A nanobody against a helix-turn-helix protein

The target was a small helix-turn-helix protein, possibly one domain of a larger chain. The site of interest spanned several helices and their adjoining loops, a surface that mixed aliphatic and aromatic side chains with amides, aspartates and lysines.

Target sequence: MSNFGDRLRELRKLNKITQKQLSIDIHISERGVQSYESNEKKPGLDVLIALSDYFNVSLDYLAGLSDNPKINK

Starting nanobody sequence: EVQLVESGGGLVQAGGSLRLFCAASGFTFSFLKIAWLRQAPGKRREWVALIASEDNTEYADSVKDRFTISRDNAKNTVSLQMNSLKPEDTAIYFCARKFMDGYNLWGQGTQVTVSS

In silico complex, binder last:
């Protein structure tokens, strides 16, 4: 089961977005993005929701609870 | 440097069709939520259409069944097919990247003019 940090890195790379660009877009520090991707730090709910919306993927996928990235309606 | 660029605007007679394109430079937007908005002279900018995925599109009531938003991942573009155009569709059309309850990246717009 992939963890949050690994999935964040995968999503970012798939979309060809740098850590710096992501940090600007979701209004967190670049160091914060690095910490999330290295699994040094867990995101709060606000950051998790922002990432789900940013990448257009389900919260379950980001949390590692599902391999299906599609958002349920 | 990330940019969205609109193209395809122009002058068209009522009842006619146009296809607008939104292209990204500096990044791939294959899975991103992309919207079209428009601003007529003297009016506020209004939302027109949104694409979140191939199967997840939304339209303003005023354009429903006349406009179709679609995505071409191979060309890294989103397009807006506009059919049965009316003079009230005259506006500057913008593509924008939707993020949360707003938009965090805008094109400069393309003019669409529908003559009667």
């Amino acid at each position: 089961m992939s963890n949050f940090g690994d999935r964040l890195r995968e999503l970012r790379k798939l979309n060809k977005i740098t850590q710096k660009q992501l940090s600007i877009d979701i209004h967190i520090s670049e160091r914060g993005v690095q910490s999330y991707e290295s699994n040094e730090k867990k995101p709060g709910l606000d950051v998790l929701i922002a990432l789900s919306d940013y990448f257009n993927v389900s919260l379950d996928y980001l949390a590692g609870l599902s391999d299906n990235p599609k958002i349920n309606k | 440097e990330v940019q969205l660029v609109e193209s395809g605007g122009g002058l068209v007679q009522a009842g006619g069709s146009l296809r607008l394109f939104c292209a990204a430079s500096g990044f791939t937007f294959s899975f991103l939520k992309i919207a079209w908005l428009r601003q007529a002279p003297g009016k506020r900018r209004e939302w027109v259409a949104l694409i979140a995925s191939e199967d997840n599109t939304e339209y303003a009531d005023s354009v429903k069944d006349r406009f179709t938003i679609s995505r071409d991942n191979a060309k890294n573009t989103v397009s807006l097919q506009m059919n049965s155009l009316k003079p009230e569709d005259t506006a500057i059309y913008f593509c924008a990247r939707k993020f949360m309850d707003g938009y965090n990246l805008w094109g400069q717009g393309t003019q669409v003019t529908v003559s009667s």

Residues were numbered sequentially along each chain, without an antibody numbering scheme. All structures and all shifts in binding came from computation, not from experiment. Each variant was built on and compared with the baseline, the best design up to that point. The first baseline was the starting nanobody, which could not be placed reliably on the target.

1. Thr28 to Ser in the nanobody's CDR1, together with Phe99 to Val in CDR3, was predicted to diminish binding. The first mutation removed a methyl group, and the second traded an aromatic ring for a short branched side chain. Neither design had a trustworthy binding mode, and the two effects could not be separated.

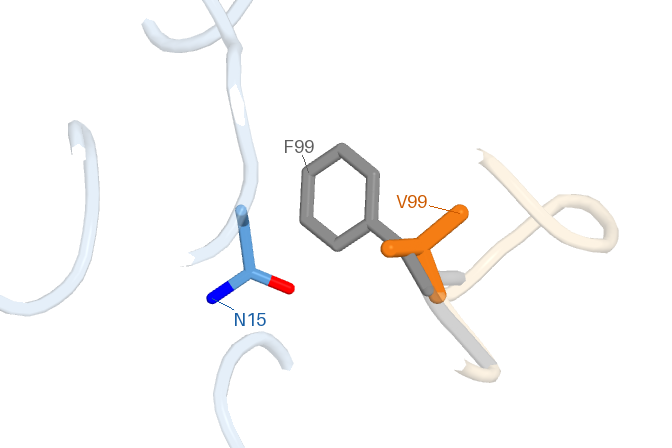
Phe99 to Val near target Asn15, with the old side chain in gray, the new one in orange and the target in blue. These views use one predicted model apiece and draw its polar contacts as dashes; only those that persist from model to model count as bonds in the text.

2. Phe99 to Lys was expected to hurt. It put a flexible, positively charged side chain where CDR3 had carried a hydrophobic ring. The nanobody's position remained uncertain, so no particular contact could account for the result.

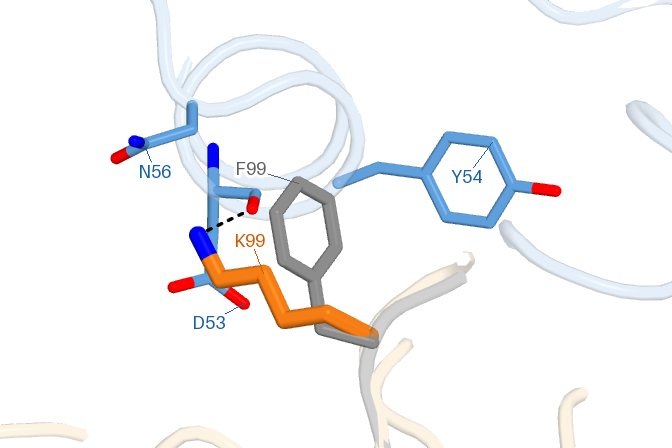
Phe99 to Lys, with target Asp53, Tyr54 and Asn56.

3. Phe99 to Glu was expected to reduce affinity. Again there was no dependable complex to inspect. Since both charges had now fared worse than phenylalanine, losing the ring seemed a likelier cause than the sign of the charge.

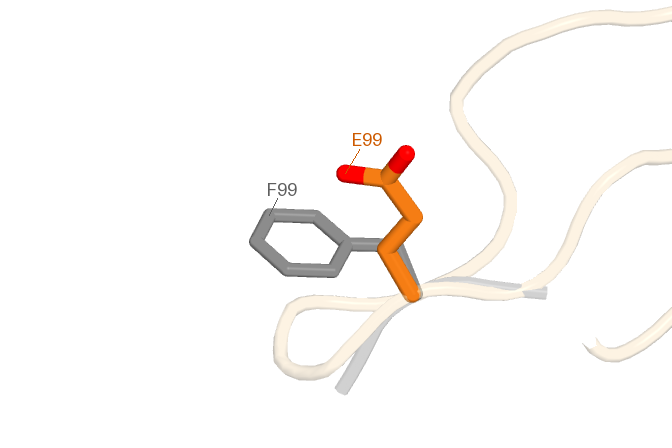
Phe99 to Glu, with no target residue near enough to draw.

4. Changing Phe99 to Tyr was predicted to diminish binding. Tyrosine kept the ring and added only a hydroxyl, so aromatic character alone was apparently not enough. With the docking still unsettled, the surroundings of that hydroxyl could not be judged.

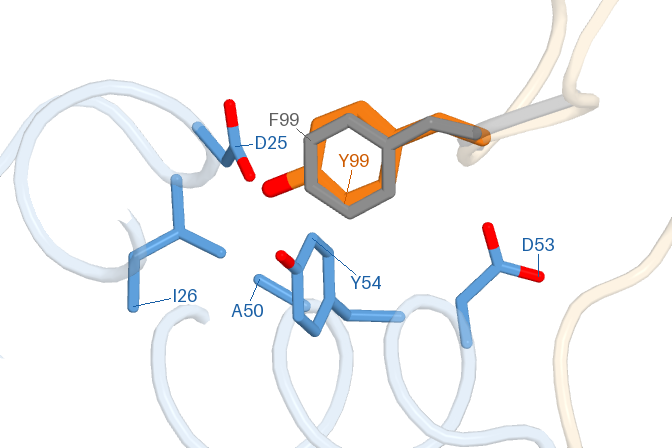
Phe99 to Tyr, with target Asp25, Ile26, Ala50, Asp53 and Tyr54.

5. In CDR1, Phe31 to Gly was expected to hurt. Glycine removed the whole side chain and gave the backbone more freedom, which may have loosened the loop. No reliable contacts were available to test that reading.

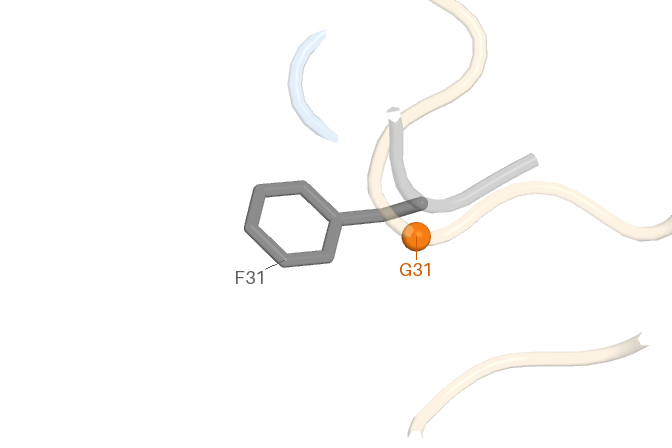
Phe31 to Gly, with no target residue within drawing distance.

6. Arg97 to Tyr, at the base of CDR3, was expected to reduce affinity. A long, positively charged side chain gave way to a neutral aromatic one. The binding mode was undefined both before and after, leaving the loss without a structural explanation.

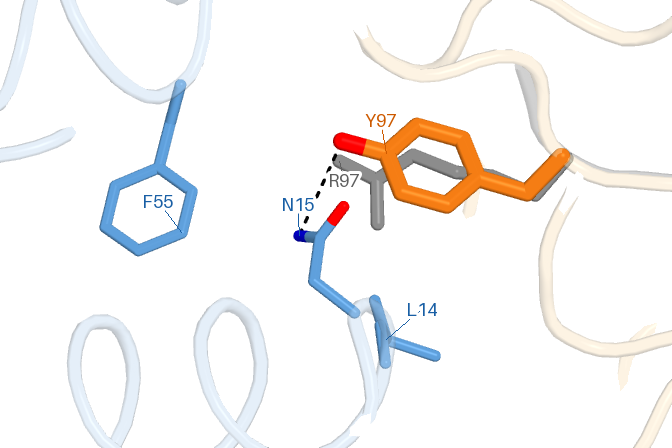
Arg97 to Tyr, with target Leu14, Asn15 and Phe55.

7. Phe99 to Ala was predicted to diminish binding. Cutting the side chain back to a methyl group left the nanobody without a settled position. Small, charged and hydroxyl-bearing replacements had all fallen short, which suggested a preference for a large, wholly nonpolar side chain here.

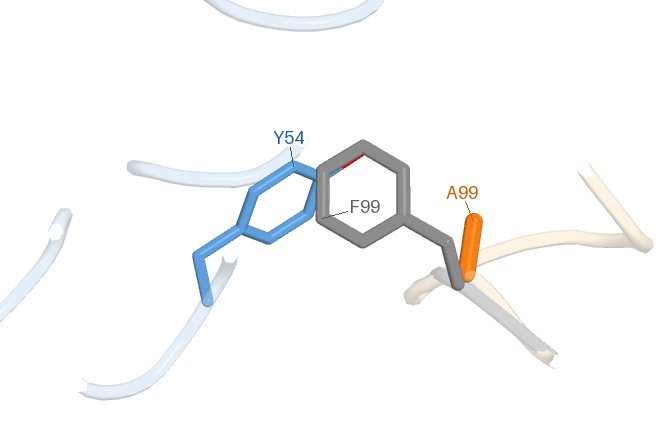
Phe99 to Ala, with target Tyr54.

8. Thr28 to Tyr and Leu32 to Phe, made together in CDR1, were expected to hurt. The added aromatic bulk did not produce a credible complex, and either mutation could have been responsible. The starting nanobody remained the baseline.

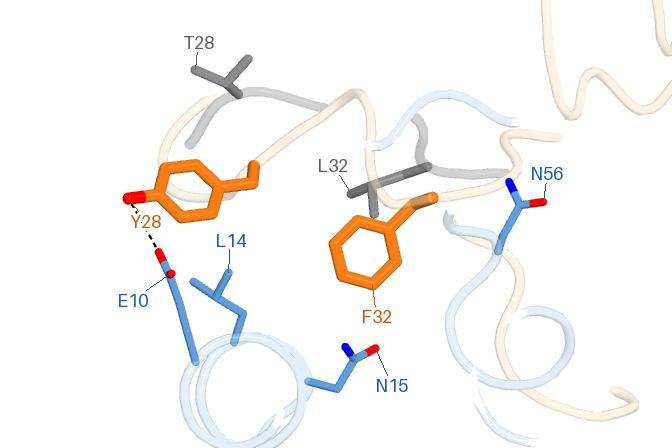
Thr28 to Tyr and Leu32 to Phe, with target Glu10, Leu14, Asn15 and Asn56.

9. Ser30 to Ile, in CDR1, was predicted to boost binding. The nanobody now took up a well-defined position, in which Ile30 lay against target Leu14 and its backbone formed a hydrogen bond with target Asn15. Serine had little nonpolar surface to offer a leucine, so the branched hydrocarbon of isoleucine probably gave the loop a foothold. The backbone bond needed no particular side chain and may have followed from that seating. This variant became the baseline.

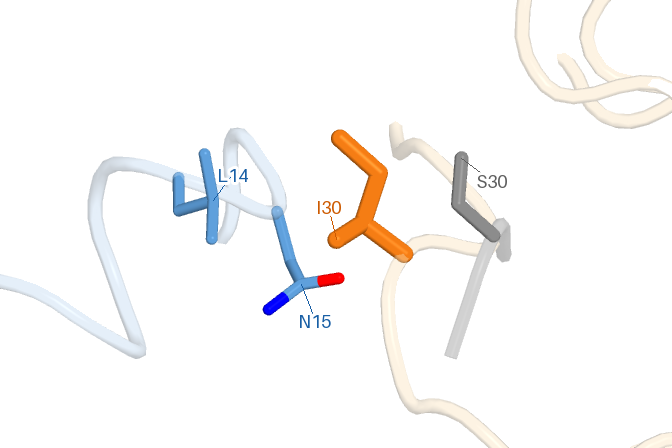
Ser30 to Ile, with target Leu14 and Asn15.

10. Phe29 to Gly, in CDR1, was expected to reduce affinity. Both residues only grazed target Asn15, but contacts disappeared elsewhere. Nanobody Val2 no longer rested on target Gln21, Thr28 lost its main-chain hydrogen bond to the backbone of target Asn15, and Ile30 lost its packing with target Leu14. A bulky side chain at position 29 probably supported the loop's shape, holding its neighbours against the target in a way glycine could not. The baseline kept Phe29.

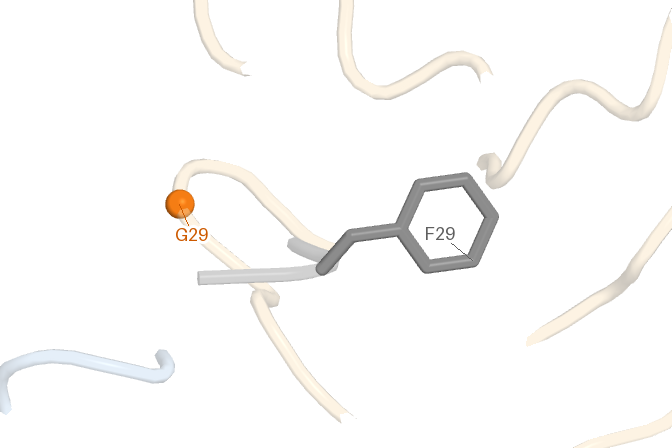
Phe29 to Gly, with no target residue close enough to show.

11. Phe31 to Asn was predicted to boost binding greatly. The phenylalanine had lain against target Leu11, Leu14 and Pro69, and asparagine gave up that packing while keeping the backbone hydrogen bond to target Asn56. The gains came elsewhere: the backbone of nanobody Thr28 added a hydrogen bond to target Asn15, Met100 settled against target Ile49, and Asn104 bonded to the backbone of target Asp25. The ring may have propped the nanobody in a position that kept CDR1 and CDR3 from seating fully. Glycine had fared poorly here, albeit in the starting design, so the benefit plausibly required a smaller residue that still restrained the backbone. Asn31 joined Ile30 in the baseline.

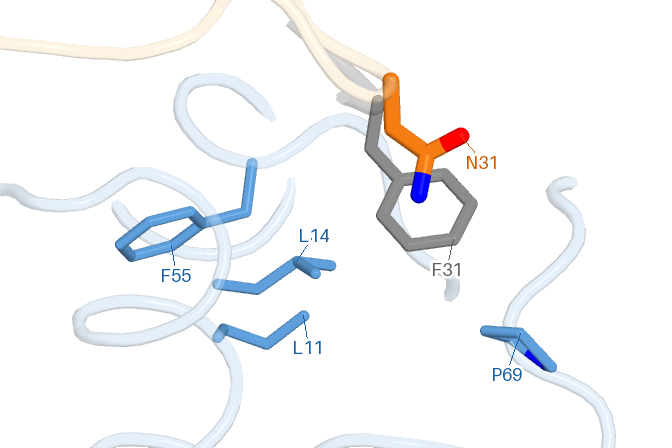
Phe31 to Asn, with target Leu11, Leu14, Phe55 and Pro69.

12. In CDR2, Ser53 to Asn with Asp55 to Glu was expected to hurt. Ser53 had made no lasting contact, and the new asparagine merely brushed target Asn56. Asp55 had been in glancing contact with target Lys73, whereas the longer glutamate formed a salt bridge with target Lys70. These contacts did not explain the loss, and neither mutation was tested alone. A new salt bridge was evidently no guarantee of a better prediction, and the baseline stood.

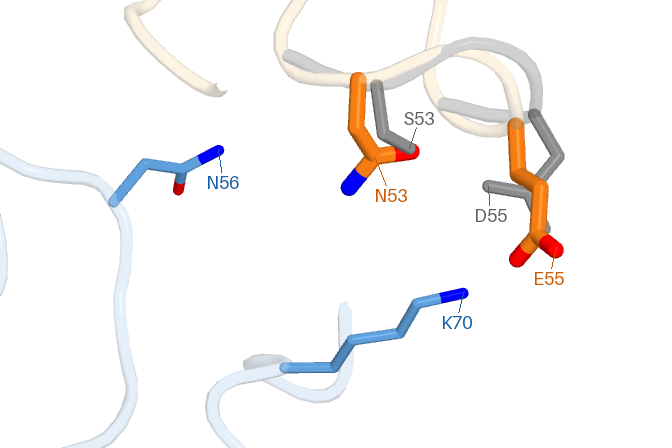
Ser53 to Asn and Asp55 to Glu, with target Asn56 and Lys70.

13. Phe27 to Leu, in CDR1, was expected to reduce affinity sharply. Phe27 had made only light contact with target Asn15, Lys16 and Ile17, yet with leucine the nanobody could no longer be placed with confidence. The ring probably mattered for the conformation of CDR1, filling a space that a smaller, nonplanar side chain could not. Phe27 was retained.

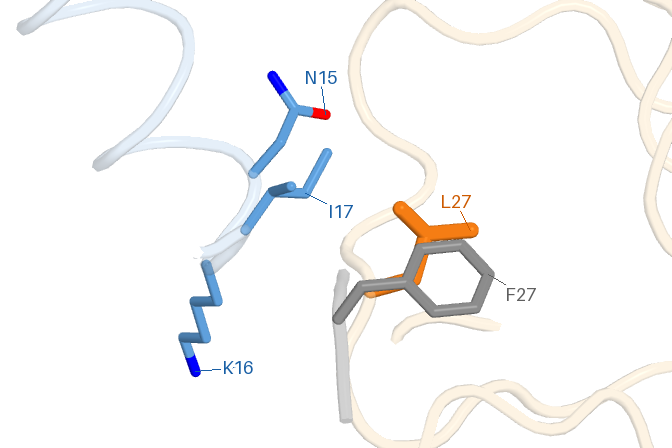
Phe27 to Leu, with target Asn15, Lys16 and Ile17.

14. Phe29 to Ile in CDR1, combined with Asn56 to Asp in the nanobody's CDR2, was expected to enhance affinity. Ile29 skimmed target Asn15 just as the phenylalanine had and, unlike glycine, presumably kept enough hydrophobic bulk to support the loop. Nanobody Asn56 had scarcely reached target Lys73, but aspartate, similar in size and negatively charged, formed a salt bridge with it. That pairing was the most visible candidate for the gain, although no variant isolated it. Both mutations were carried into the baseline.

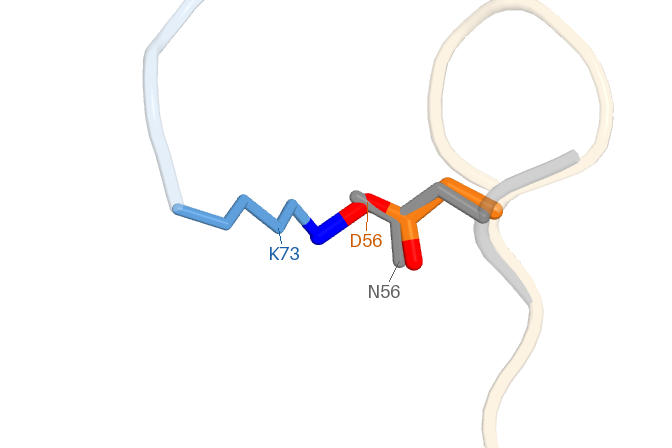
Nanobody Asn56 to Asp, with target Lys73.

15. Phe27 to Leu together with Ile29 to Pro was predicted to diminish binding severely. In the baseline, Phe27 had lightly touched target Asn15, Lys16 and Ile17, and Ile29 had grazed Asn15, but the variant had no reliable binding mode. Proline may have distorted CDR1 by restricting its backbone. However, Leu27 alone had caused a similar collapse in variant 13, so proline's share was unknown. Neither mutation was kept.

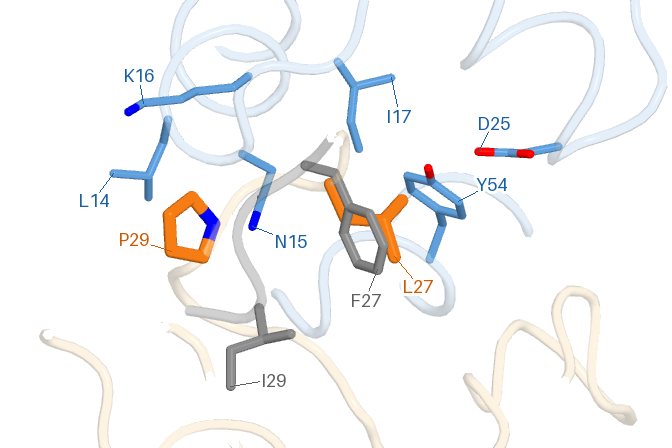
Phe27 to Leu and Ile29 to Pro, with target Leu14, Asn15, Lys16, Ile17, Asp25 and Tyr54.

16. Arg97 to Tyr, now made on the current baseline, was expected to hurt badly. Arg97 had formed a salt bridge with target Asp25 while lying against target Tyr54, and without it the complex lost its definition. Arginine suited this spot because it could pair with a carboxylate and present a broad surface to a ring. Tyrosine offered surface but no positive charge, a likely reason for the loss and consistent with variant 6. The baseline kept its arginine.

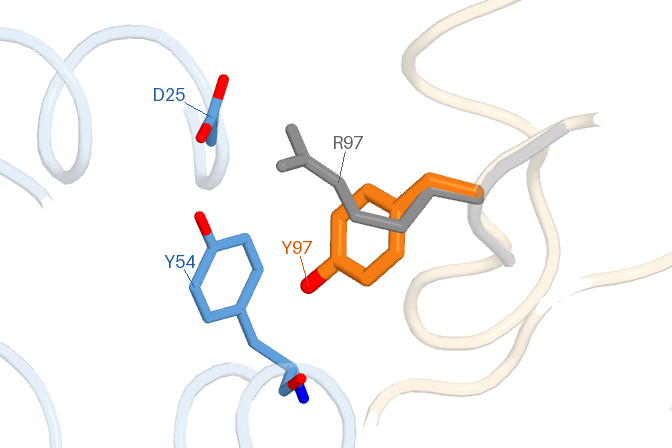
Arg97 to Tyr, with target Asp25 and Tyr54.

17. Asn104 to Ser, in CDR3, was predicted to leave binding about the same. The hydrogen bond from Asn104 to the backbone of target Asp25 disappeared, and the shorter serine made only marginal contact with target Asp25 and Tyr54. That bond apparently contributed little, perhaps because water could satisfy the same groups. The baseline was unchanged.

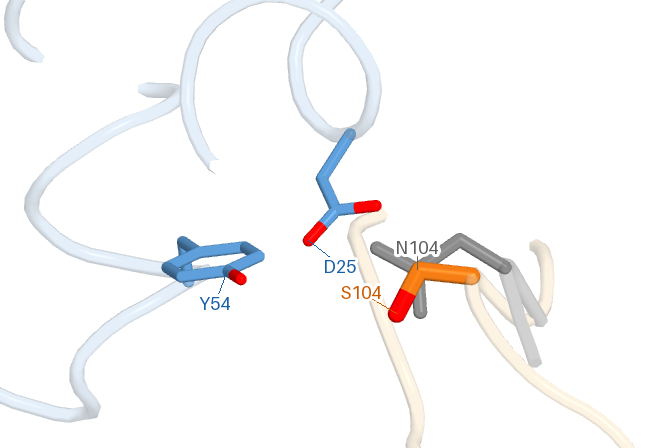
Asn104 to Ser, with target Asp25 and Tyr54.

18. Glu54 to Gly in CDR2, paired with Phe99 to Tyr in CDR3, was expected to reduce affinity greatly. Nanobody position 54 had no persistent target contact in either form, and Tyr99 sat against target Ile26, Ala50 and Tyr54 just as Phe99 had, so the contacts gave no explanation. A hydroxyl may have been costly to bury in that largely nonpolar patch, in keeping with variant 4, or glycine may have loosened CDR2. The loss could not be assigned to either mutation, and both were dropped.

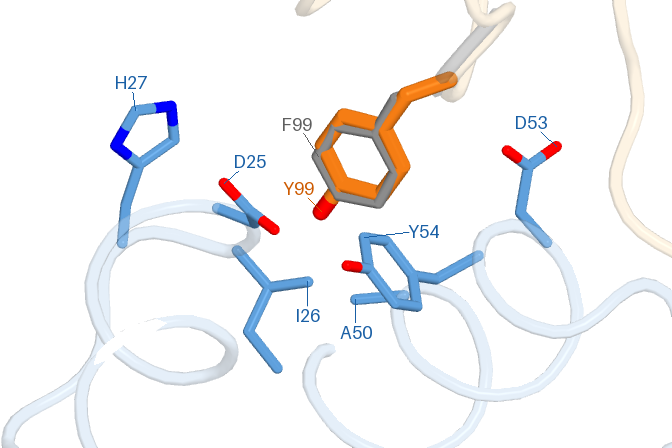
Phe99 to Tyr, with target Asp25, Ile26, His27, Ala50, Asp53 and Tyr54.

The best design overall was variant 14, which differed from the start by Phe29 to Ile, Ser30 to Ile, Phe31 to Asn and Asn56 to Asp. It was predicted to bind far better than the starting nanobody, and its interface was modelled with confidence.

Final sequence: EVQLVESGGGLVQAGGSLRLFCAASGFTIINLKIAWLRQAPGKRREWVALIASEDDTEYADSVKDRFTISRDNAKNTVSLQMNSLKPEDTAIYFCARKFMDGYNLWGQGTQVTVSS

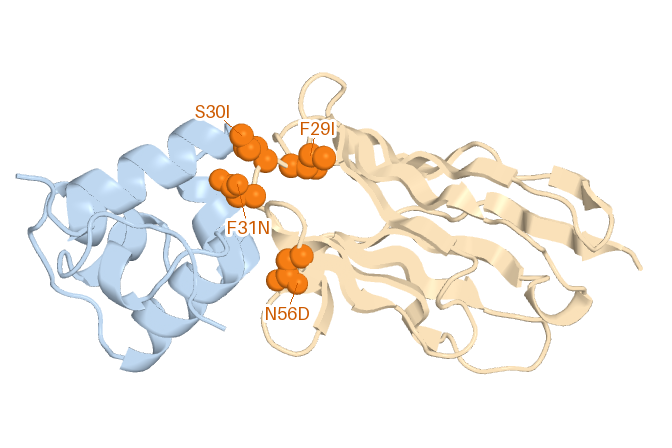
The whole final complex, with the target in pale blue, the nanobody in pale orange and the side chains that differ from the start as orange spheres.

Against this target, the predictions favored a CDR1 seated closely along target Leu14 and Asn15. That meant a branched hydrophobic residue at nanobody position 30 to meet the leucine, and a modest polar residue, asparagine, at position 31. Thr28 made hydrogen bonds with target Leu14 and Asn15, while Leu32 rested against target Asn15 and Phe55. Behind these contacts, the loop appeared to need phenylalanine at position 27 and hydrophobic bulk at position 29, although neither made much contact itself.

In CDR3, the predictions favored arginine at position 97, engaging target Asp25 and Tyr54, and phenylalanine at position 99, against target Ile26, Ala50 and Tyr54. Nanobody Met100 lay against target Ile49 and Asp53, and Lys33 of CDR1 formed a salt bridge with that same aspartate, though neither position was varied. An aspartate at nanobody position 56, facing target Lys73, probably helped, while position 104 tolerated either asparagine or serine.

The changes to avoid, by these predictions, were leucine at position 27, glycine at position 29 or 31, tyrosine at position 97, and small, charged or hydroxyl-bearing replacements for Phe99. Keeping the ring at position 31 was also disfavored despite its hydrophobic contacts, which suggested that the fit of the loops as a whole mattered more than the packing of any one side chain.